The target is a HicB family antitoxin from a type II toxin-antitoxin system of Pseudomonadota: HGEAGNYGASFPDFPGATTGADDLDELYRKAAEMLAFHVGGLVEDGEPVPRARSLEELRGDPVFVEDSRDALVGLIEVDLPGRAVRVNISVE

The starting design is a 90-residue minibinder: PTLKELEKLIDVIFETDYTNPEEIKKALIAGDGLTEFIKKVKDKALKDLALDYLAFLNVVTRLPPERIEEFLRGGKKTRRRGIRKIREAQ

Structure prediction before any mutation:
Amino acid sequence: HGEAGNYGASFPDFPGATTGADDLDELYRKAAEMLAFHVGGLVEDGEPVPRARSLEELRGDPVFVEDSRDALVGLIEVDLPGRAVRVNISVE
Amino acid sequence: PTLKELEKLIDVIFETDYTNPEEIKKALIAGDGLTEFIKKVKDKALKDLALDYLAFLNVVTRLPPERIEEFLRGGKKTRRRGIRKIREAQ
């Protein structure tokens, strides 16, 4: 169990945003789309958009460290409403 | 395999109290249901949604207790908007 979906991604600074795919290239495409969709929802609700922390800052977060032990940490650039944002993700 | 069947599985994932070990069992059963749904479904949009929430389950079950509520809250907003988008495409 747990591995049937092949690849999963989460966003350390965007709680609740996750995506999955059978193929790594598709995962990266879906990750950018999911982040834009999630941020769009935050803006629609009038909520602040979190600052994407640097890798150095994330290494100081024990939840990130534990979550990243069995995963890859990737960087994606997304074209979000009103701005472009660079974020770090965990890939399973 | 239908959107309503998928929604039921996703609802269990969001209704589970992850601080209670007995309730986590039902979320894991819903995860098994998502895996089976993914094997049967032919609709790409439904498959993509199921894969997103299988990934969600894998993360939320590993969070420390103090971060679970925020994670669920963030996911509920995205879930609502995602399901609405699929309905409008039909």
């Amino acid at each position: 169990h747990g591995e049937a979906g092949n690849y999963g991604a989460s966003f350390p600074d965007f709680p609740g945003a996750t995506t999955g795919a059978d193929d790594l290239d598709e995962l990266y495409r879906k990750a950018a789309e999911m982040l834009a969709f999630h941020v769009g929802g935050l803006v629609e609700d009038g909520e602040p958009v979190p600052r994407a922390r640097s890798l150095e800052e994330l290494r100081g977060d024990p939840v990130f460290v534990e979550d990243s032990r069995d995963a890859l940490v990737g960087l994606i650039e997304v074209d979000l409403p009103g701005r472009a944002v660079r974020v770090n993700i965990s890939v399973e | 395999p239908t959107l309503k069947e998928l929604e039921k599985l996703i609802d269990v994932i969001f209704e589970t109290d992850y601080t209670n070990p007995e309730e986590i069992k039902k979320a894991l059963i819903a995860g098994d249901g998502l895996t089976e749904f993914i094997k049967k479904v032919k609709d790409k949009a439904l498959k993509d949604l199921a894969l997103d929430y299988l990934a969600f389950l894998n993360v939320v079950t590993r969070l420390p207790p103090e971060r679970i509520e925020e994670f669920l809250r963030g996911g509920k907003k995205t879930r609502r908007r995602g399901i609405r988008k699929i309905r409008e495409a039909q």

The site centers on the target's loop and strand from Pro15 to Asp22, together with a helical surface running from Glu26 to Asp45. The binder's third helix lies along target Gly16 to Ala21 and forms salt bridges with Asp22, Glu26 and Lys30. Its fourth helix covers target Pro15, Met34 and Phe37 and reaches the acidic Glu44, Asp45 and Glu47. All structures and binding effects here are computed, not measured.

Trial 1 makes the swap Phe56Leu in the third helix, where the ring rests on target Gly16 and Thr18. It is predicted to impair binding severely. No reliable complex emerges, which suggests that this flat stretch of target needs more cover than leucine offers.

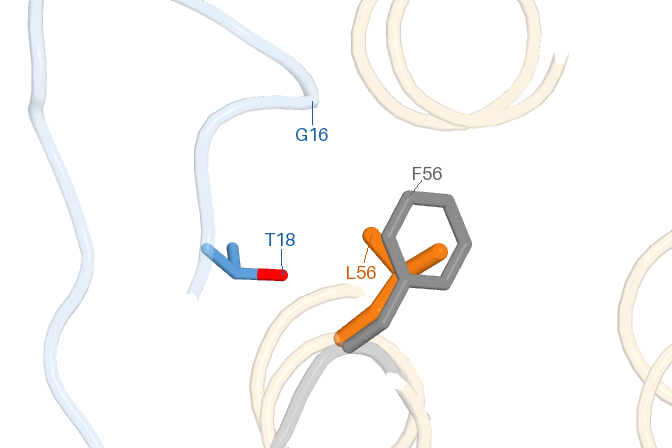
Phe56Leu beside target Gly16 and Thr18, with the old side chain gray, the new one orange and the target's residues blue. In every panel, a dashed line is a polar contact in that particular model; only those that persist from model to model count as bonds in the text.

Trial 2 combines Lys44Leu+Asn58Met+Val59Ser on the same helix. Lys44 pairs with target Glu26, Asn58 grazes target Glu92, and Val59 brushes target Ser10 and Thr18. Predicted affinity is much lower. The binder's placement becomes uncertain; losing the salt bridge may contribute, but the swaps cannot be separated.

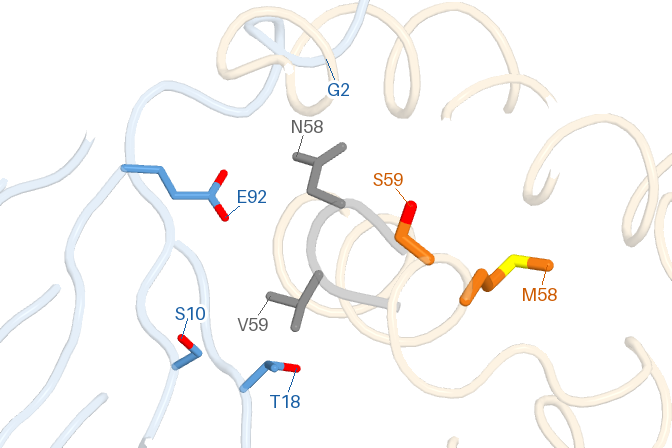
Asn58Met and Val59Ser overlaid on the earlier pose, near target Ser10, Thr18 and Glu92.

Trial 3, Lys44Arg+Leu54Tyr, changes the partner of target Glu26 and a third-helix leucine with no lasting target contact. The variant is predicted to bind far worse. It has no dependable pose despite keeping its charge, so arginine's shape or tyrosine's bulk may be responsible.

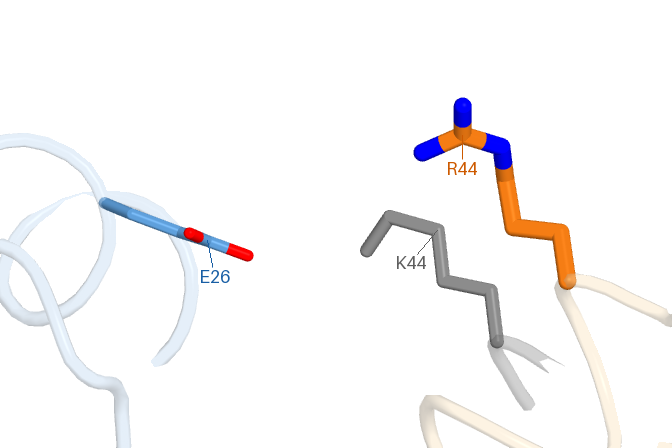
Lys44Arg beside target Glu26.

Trial 4 tests Val59Leu alone, at the light contact with target Ser10 and Thr18. The swap is expected to hurt. Leucine skims the same residues and target Asp67, so its extra bulk apparently buys no useful packing.

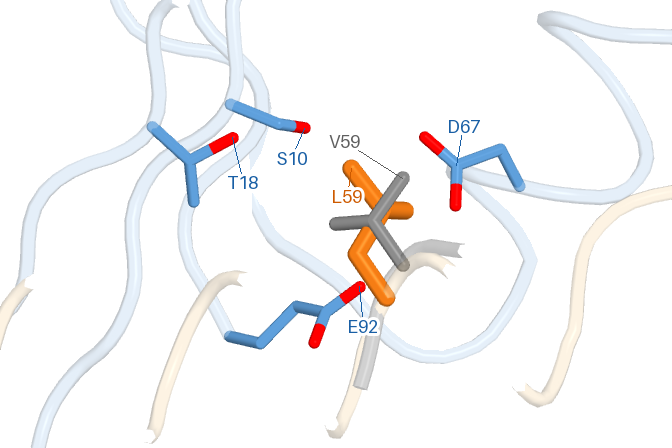
Val59Leu with target Ser10, Thr18, Asp67 and Glu92.

In trial 5, Leu54His+Arg62Lys+Phe71Leu, Leu54 is off the interface, Arg62 bridges to target Asp67 and Glu92, and the fourth helix's Phe71 lies against target Pro15, Gly16 and Thr18. The set is predicted to be very harmful. No clear docking remains, perhaps because another ring has been taken off the target loop, though the other swaps may matter too.

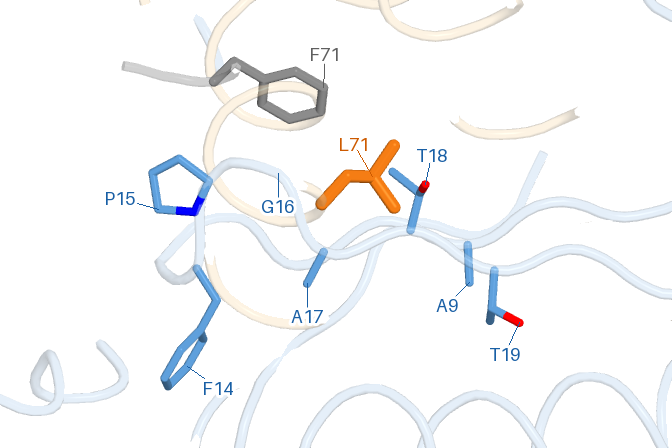
Phe71Leu overlaid on the earlier pose, along target Phe14 to Thr19.

Trial 6 makes Glu70Trp, at a fourth-helix position touching target Pro15. It is predicted to be harmless, with no clear gain, and is not kept. Tryptophan meets the same proline and finds no further partner.

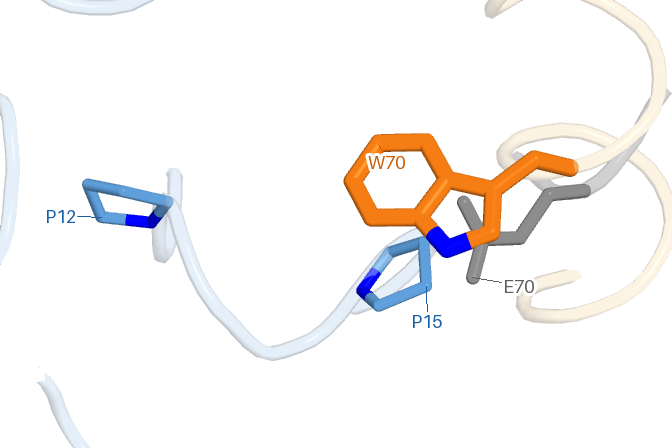
Glu70Trp near target Pro12 and Pro15.

Trial 7 is Val59Leu+Pro64Asn+Phe71Tyr. Val59 borders target Ser10 and Thr18, the loop residue Pro64 sits on target Val63, and Phe71 covers the target's Pro15 loop. Predicted affinity falls sharply. The complex is poorly defined; since Val59Leu alone costs less, the lost proline or added hydroxyl probably adds to the damage.

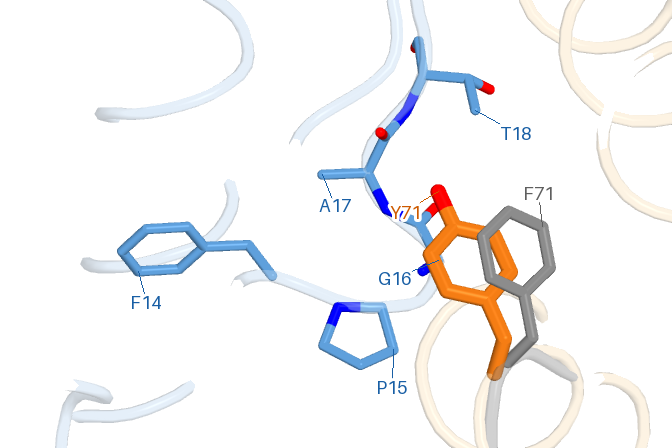
Phe71Tyr overlaid on the earlier pose, beside target Pro15, Gly16 and Thr18.

Trial 8 introduces Thr35Val+Asp48Tyr+Phe56Tyr. Thr35, in the second helix, has no steady partner, Asp48 pairs with target Lys30 close to Glu26, and Phe56 covers target Gly16 and Thr18. These swaps are expected to hurt badly. The binder finds no settled position, plausibly because a salt bridge is gone or a hydroxyl crowds the target loop.

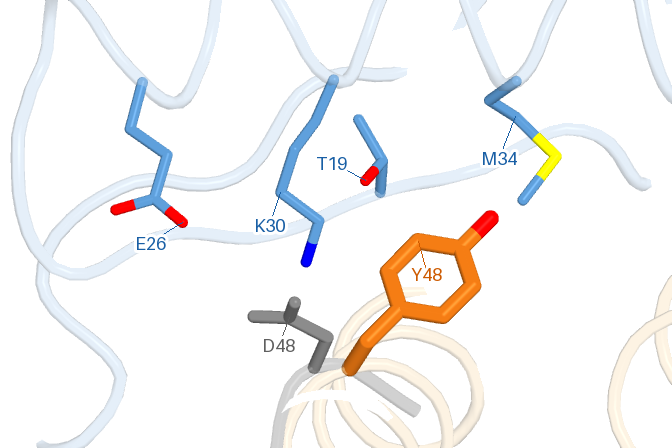
Asp48Tyr overlaid on the earlier pose, among target Thr19, Glu26, Lys30 and Met34.

Trial 9 makes Asn58Lys, where asparagine only just reaches target Glu92. This is predicted to improve binding, and the variant replaces the starting sequence as the best design so far. Lysine lies against Glu92, while binder Leu51 loses touch with target Ala21. Charge attraction may help, although no salt bridge appears.

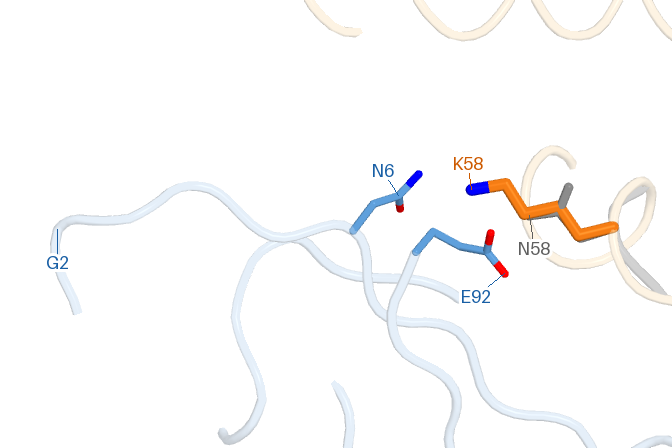
Asn58Lys with target Gly2, Asn6 and Glu92.

Trial 10 adds Phe56Lys+Arg80Ile+Arg84Leu, replacing the ring over target Gly16 and Thr18 and two fourth-helix arginines, of which only Arg84 brushes the target, at Glu44. Binding is predicted to be far worse. There is no trustworthy pose, consistent with the earlier loss of Phe56, though that swap is not isolated here.

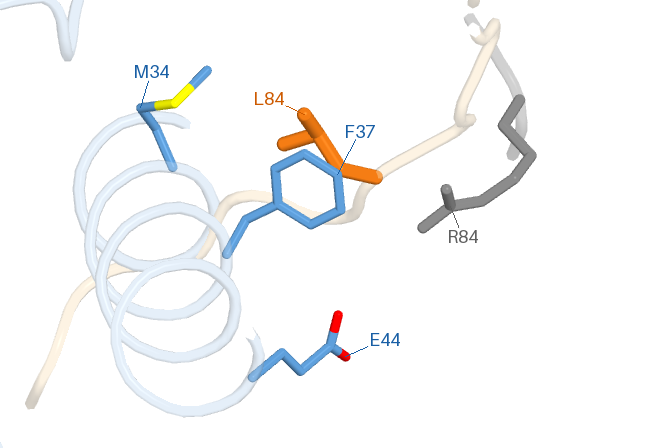
Arg84Leu overlaid on the earlier pose, near target Met34, Phe37 and Glu44.

Trial 11 puts Arg67Met+Phe71Tyr+Lys85Glu in the fourth helix. Arg67 pairs with target Asp61 and touches Val63, Phe71 now rests on target Pro15 and Gly16, and Lys85 grazes target Phe37. Predicted affinity is lower. Methionine keeps Val63, tyrosine adds target Thr18 and glutamate settles against Phe37, but the lost salt bridge may outweigh this packing.

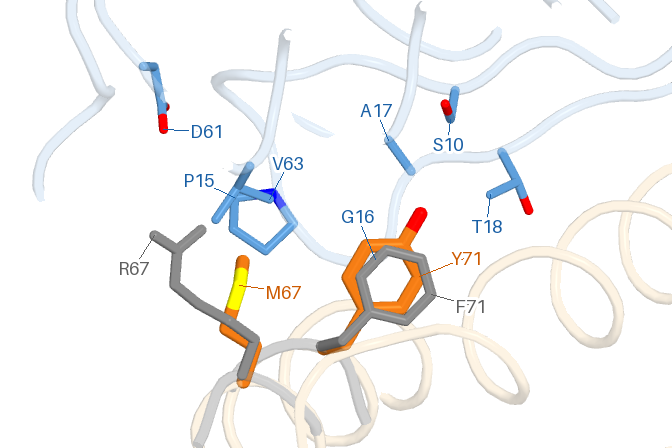
Phe71Tyr and Arg67Met with target Pro15, Gly16, Thr18, Asp61 and Val63.

Trial 12, Val12Thr+Lys58Asn+Arg79Met, reverts the lysine lying against target Glu92 and changes noncontacting residues in the first and fourth helices. The variant is predicted to bind better and becomes the best design so far. None of the new residues holds a target contact, though binder Phe71 regains target Thr18. With Asn58 restored, the advantage over the start belongs to Val12Thr, Arg79Met or both, perhaps through the binder's own packing.

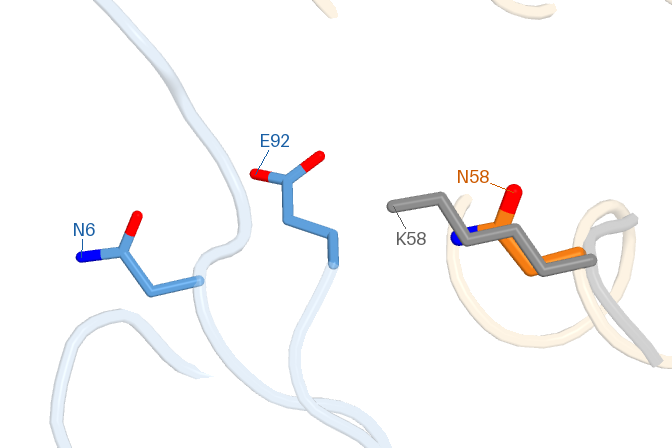
Lys58Asn near target Asn6 and Glu92.

Trial 13 is Lys39Glu+Tyr53His+Gly82Leu, spanning the second to fourth helices. Only Gly82 touches the target, lightly, at Phe37. The combination is predicted to impair binding greatly. In a different pose, histidine hydrogen-bonds to target Thr18 and meets Met34, while leucine presses on Phe37. These contacts may come at the expense of the original fit.

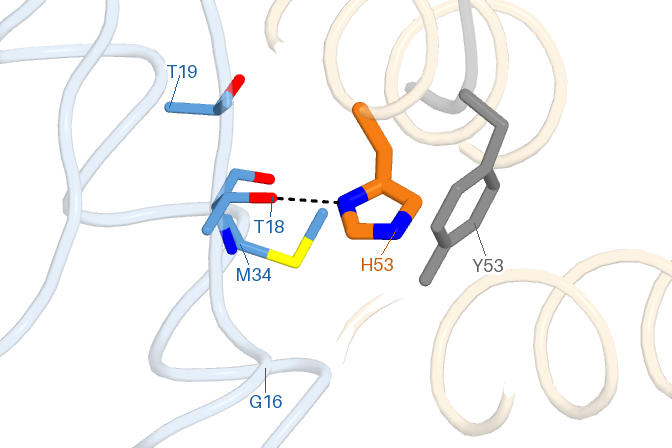
Tyr53His near target Thr18 and Met34, with the old binder overlaid on the new pose.

Trial 14 pairs Pro1Met+Glu70Arg, at the noncontacting N-terminus and the position touching target Pro15. The pair is expected to help, giving a new best design so far. Arg70 still rests on Pro15. Binder Arg62 regains its bridge to target Glu92, binder Arg67 trades target Asp61 for Asp67, and binder Pro64 leaves target Val63. Since tryptophan at position 70 changes little, positive charge facing an acidic target is a plausible cause, but Pro1Met cannot be excluded.

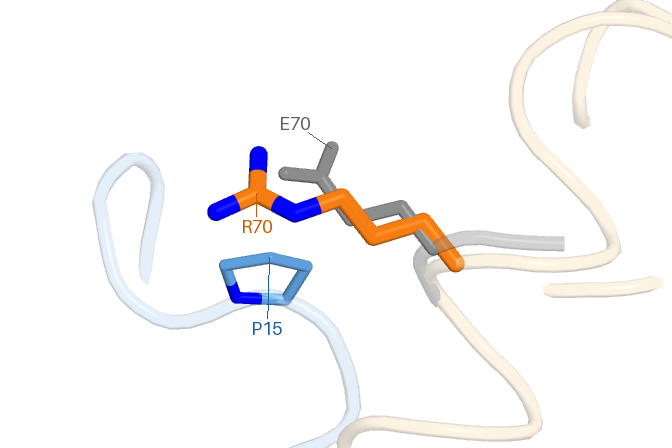
Glu70Arg beside target Pro15.

Trial 15 makes Phe71Tyr+Thr78Trp+Lys85Val. Phe71 covers the target's Pro15 loop, Thr78 fits against target Met34 and Phe37 and hydrogen-bonds to His38, and Lys85 skims Phe37. The set is predicted to be harmful. Tyrosine hydrogen-bonds to target Thr18, tryptophan exchanges the His38 bond for one to the target's Gly16 backbone, and valine still skims Phe37. Binder Asp52 and Phe56 lose their backbone hydrogen bonds to Thr18, suggesting that the added bulk displaces the third helix.

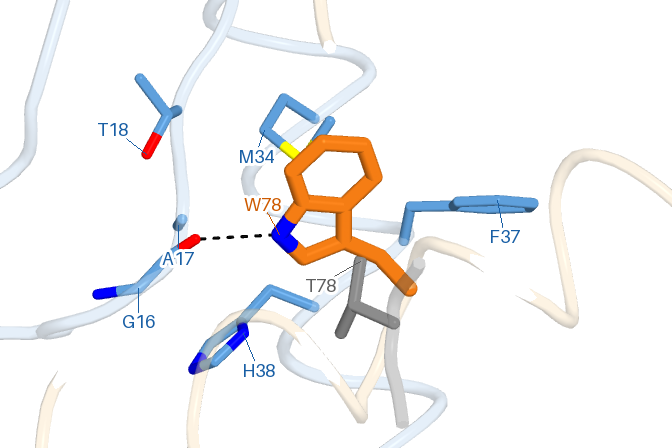
Thr78Trp among target Gly16, Thr18, Met34, Phe37 and His38.

In trial 16, Lys44Arg+Lys47Leu+Gly74Asn, the lysines pair with target Glu26 and Asp22 respectively, and Gly74 lightly meets target Pro15, Gly16 and His38. Predicted affinity is far lower. The pose shifts, none of the new residues keeps a contact, and binder Arg62 and Arg67 lose their salt bridges. The lysines may help hold the helix in register, or position 74 may lack room for a side chain.

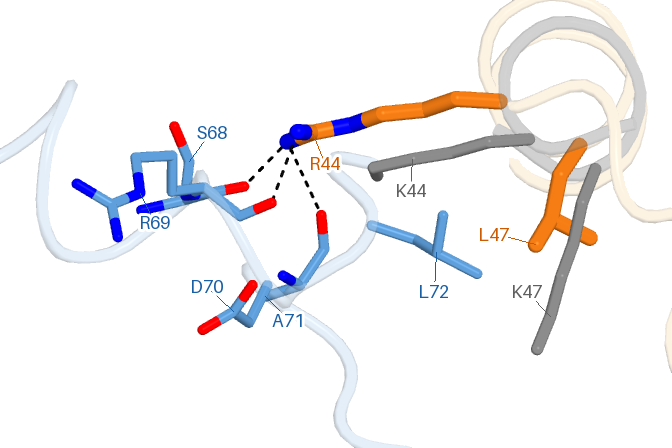
Lys44Arg and Lys47Leu near target Ser68 to Leu72, with the old binder overlaid on the new pose.

Trial 17 is Asp52Tyr+Arg62Asn. Asp52 hydrogen-bonds with target Thr18, Thr19 and Gly20 and pairs with Lys30, while Arg62 pairs with target Glu92. The variant is predicted to bind much worse. Tyrosine reaches target Gly16, Thr18 and Met34, but asparagine has no steady partner. Both salt bridges and the bonds to Thr19 and Gly20 disappear, a loss that aromatic packing probably cannot repay.

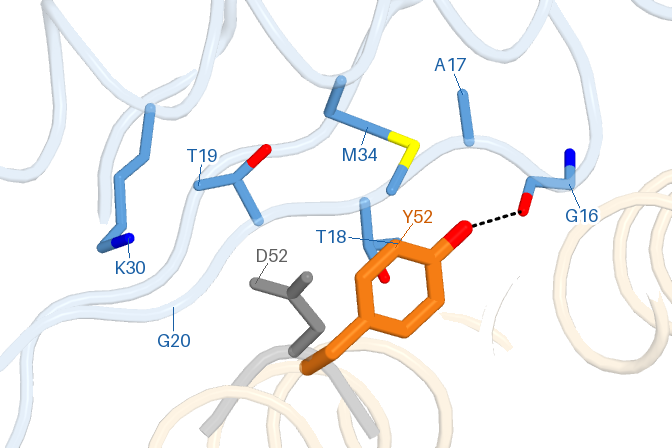
Asp52Tyr with target Gly16 to Gly20, Lys30 and Met34.

The best design overall comes from trial 14, carries Pro1Met+Val12Thr+Glu70Arg+Arg79Met, and is predicted to bind far better than the start: MTLKELEKLIDTIFETDYTNPEEIKKALIAGDGLTEFIKKVKDKALKDLALDYLAFLNVVTRLPPERIERFLRGGKKTMRRGIRKIREAQ

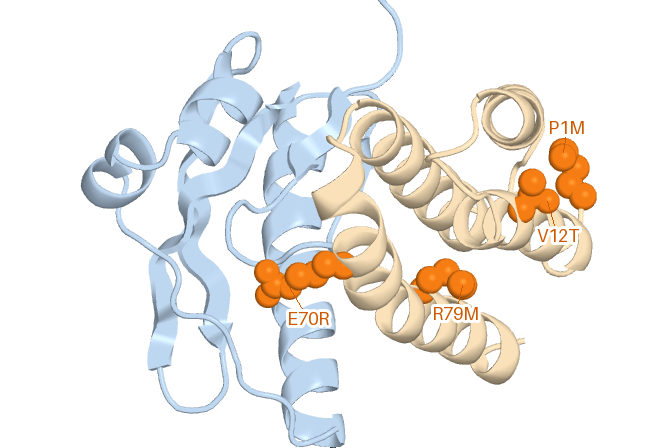
The final complex, with the target pale blue, the binder pale orange and the side chains that differ from the start as orange spheres.

For this target, the predictions favor phenylalanines at binder positions 56 and 71 over the target's Pro15 to Thr18 loop, aspartates at 48 and 52 beside target Lys30, and a small hydrogen-bonding residue such as Thr78 by target His38. Around that center they favor positive side chains, with binder Lys44, Lys47, Arg62, Arg67, Lys77 and Arg81 each meeting a target acid. Single swaps support keeping Phe56 and the compact Val59; the other preferences rest on combined swaps or modelled contacts.

The predicted gains come from the rim, where position 70 accepts varied side chains, and from positions outside the interface. The predictions argue against removing the central rings, giving up salt bridges, or putting large aromatics at binder positions 48, 52 and 78, even when new contacts appear.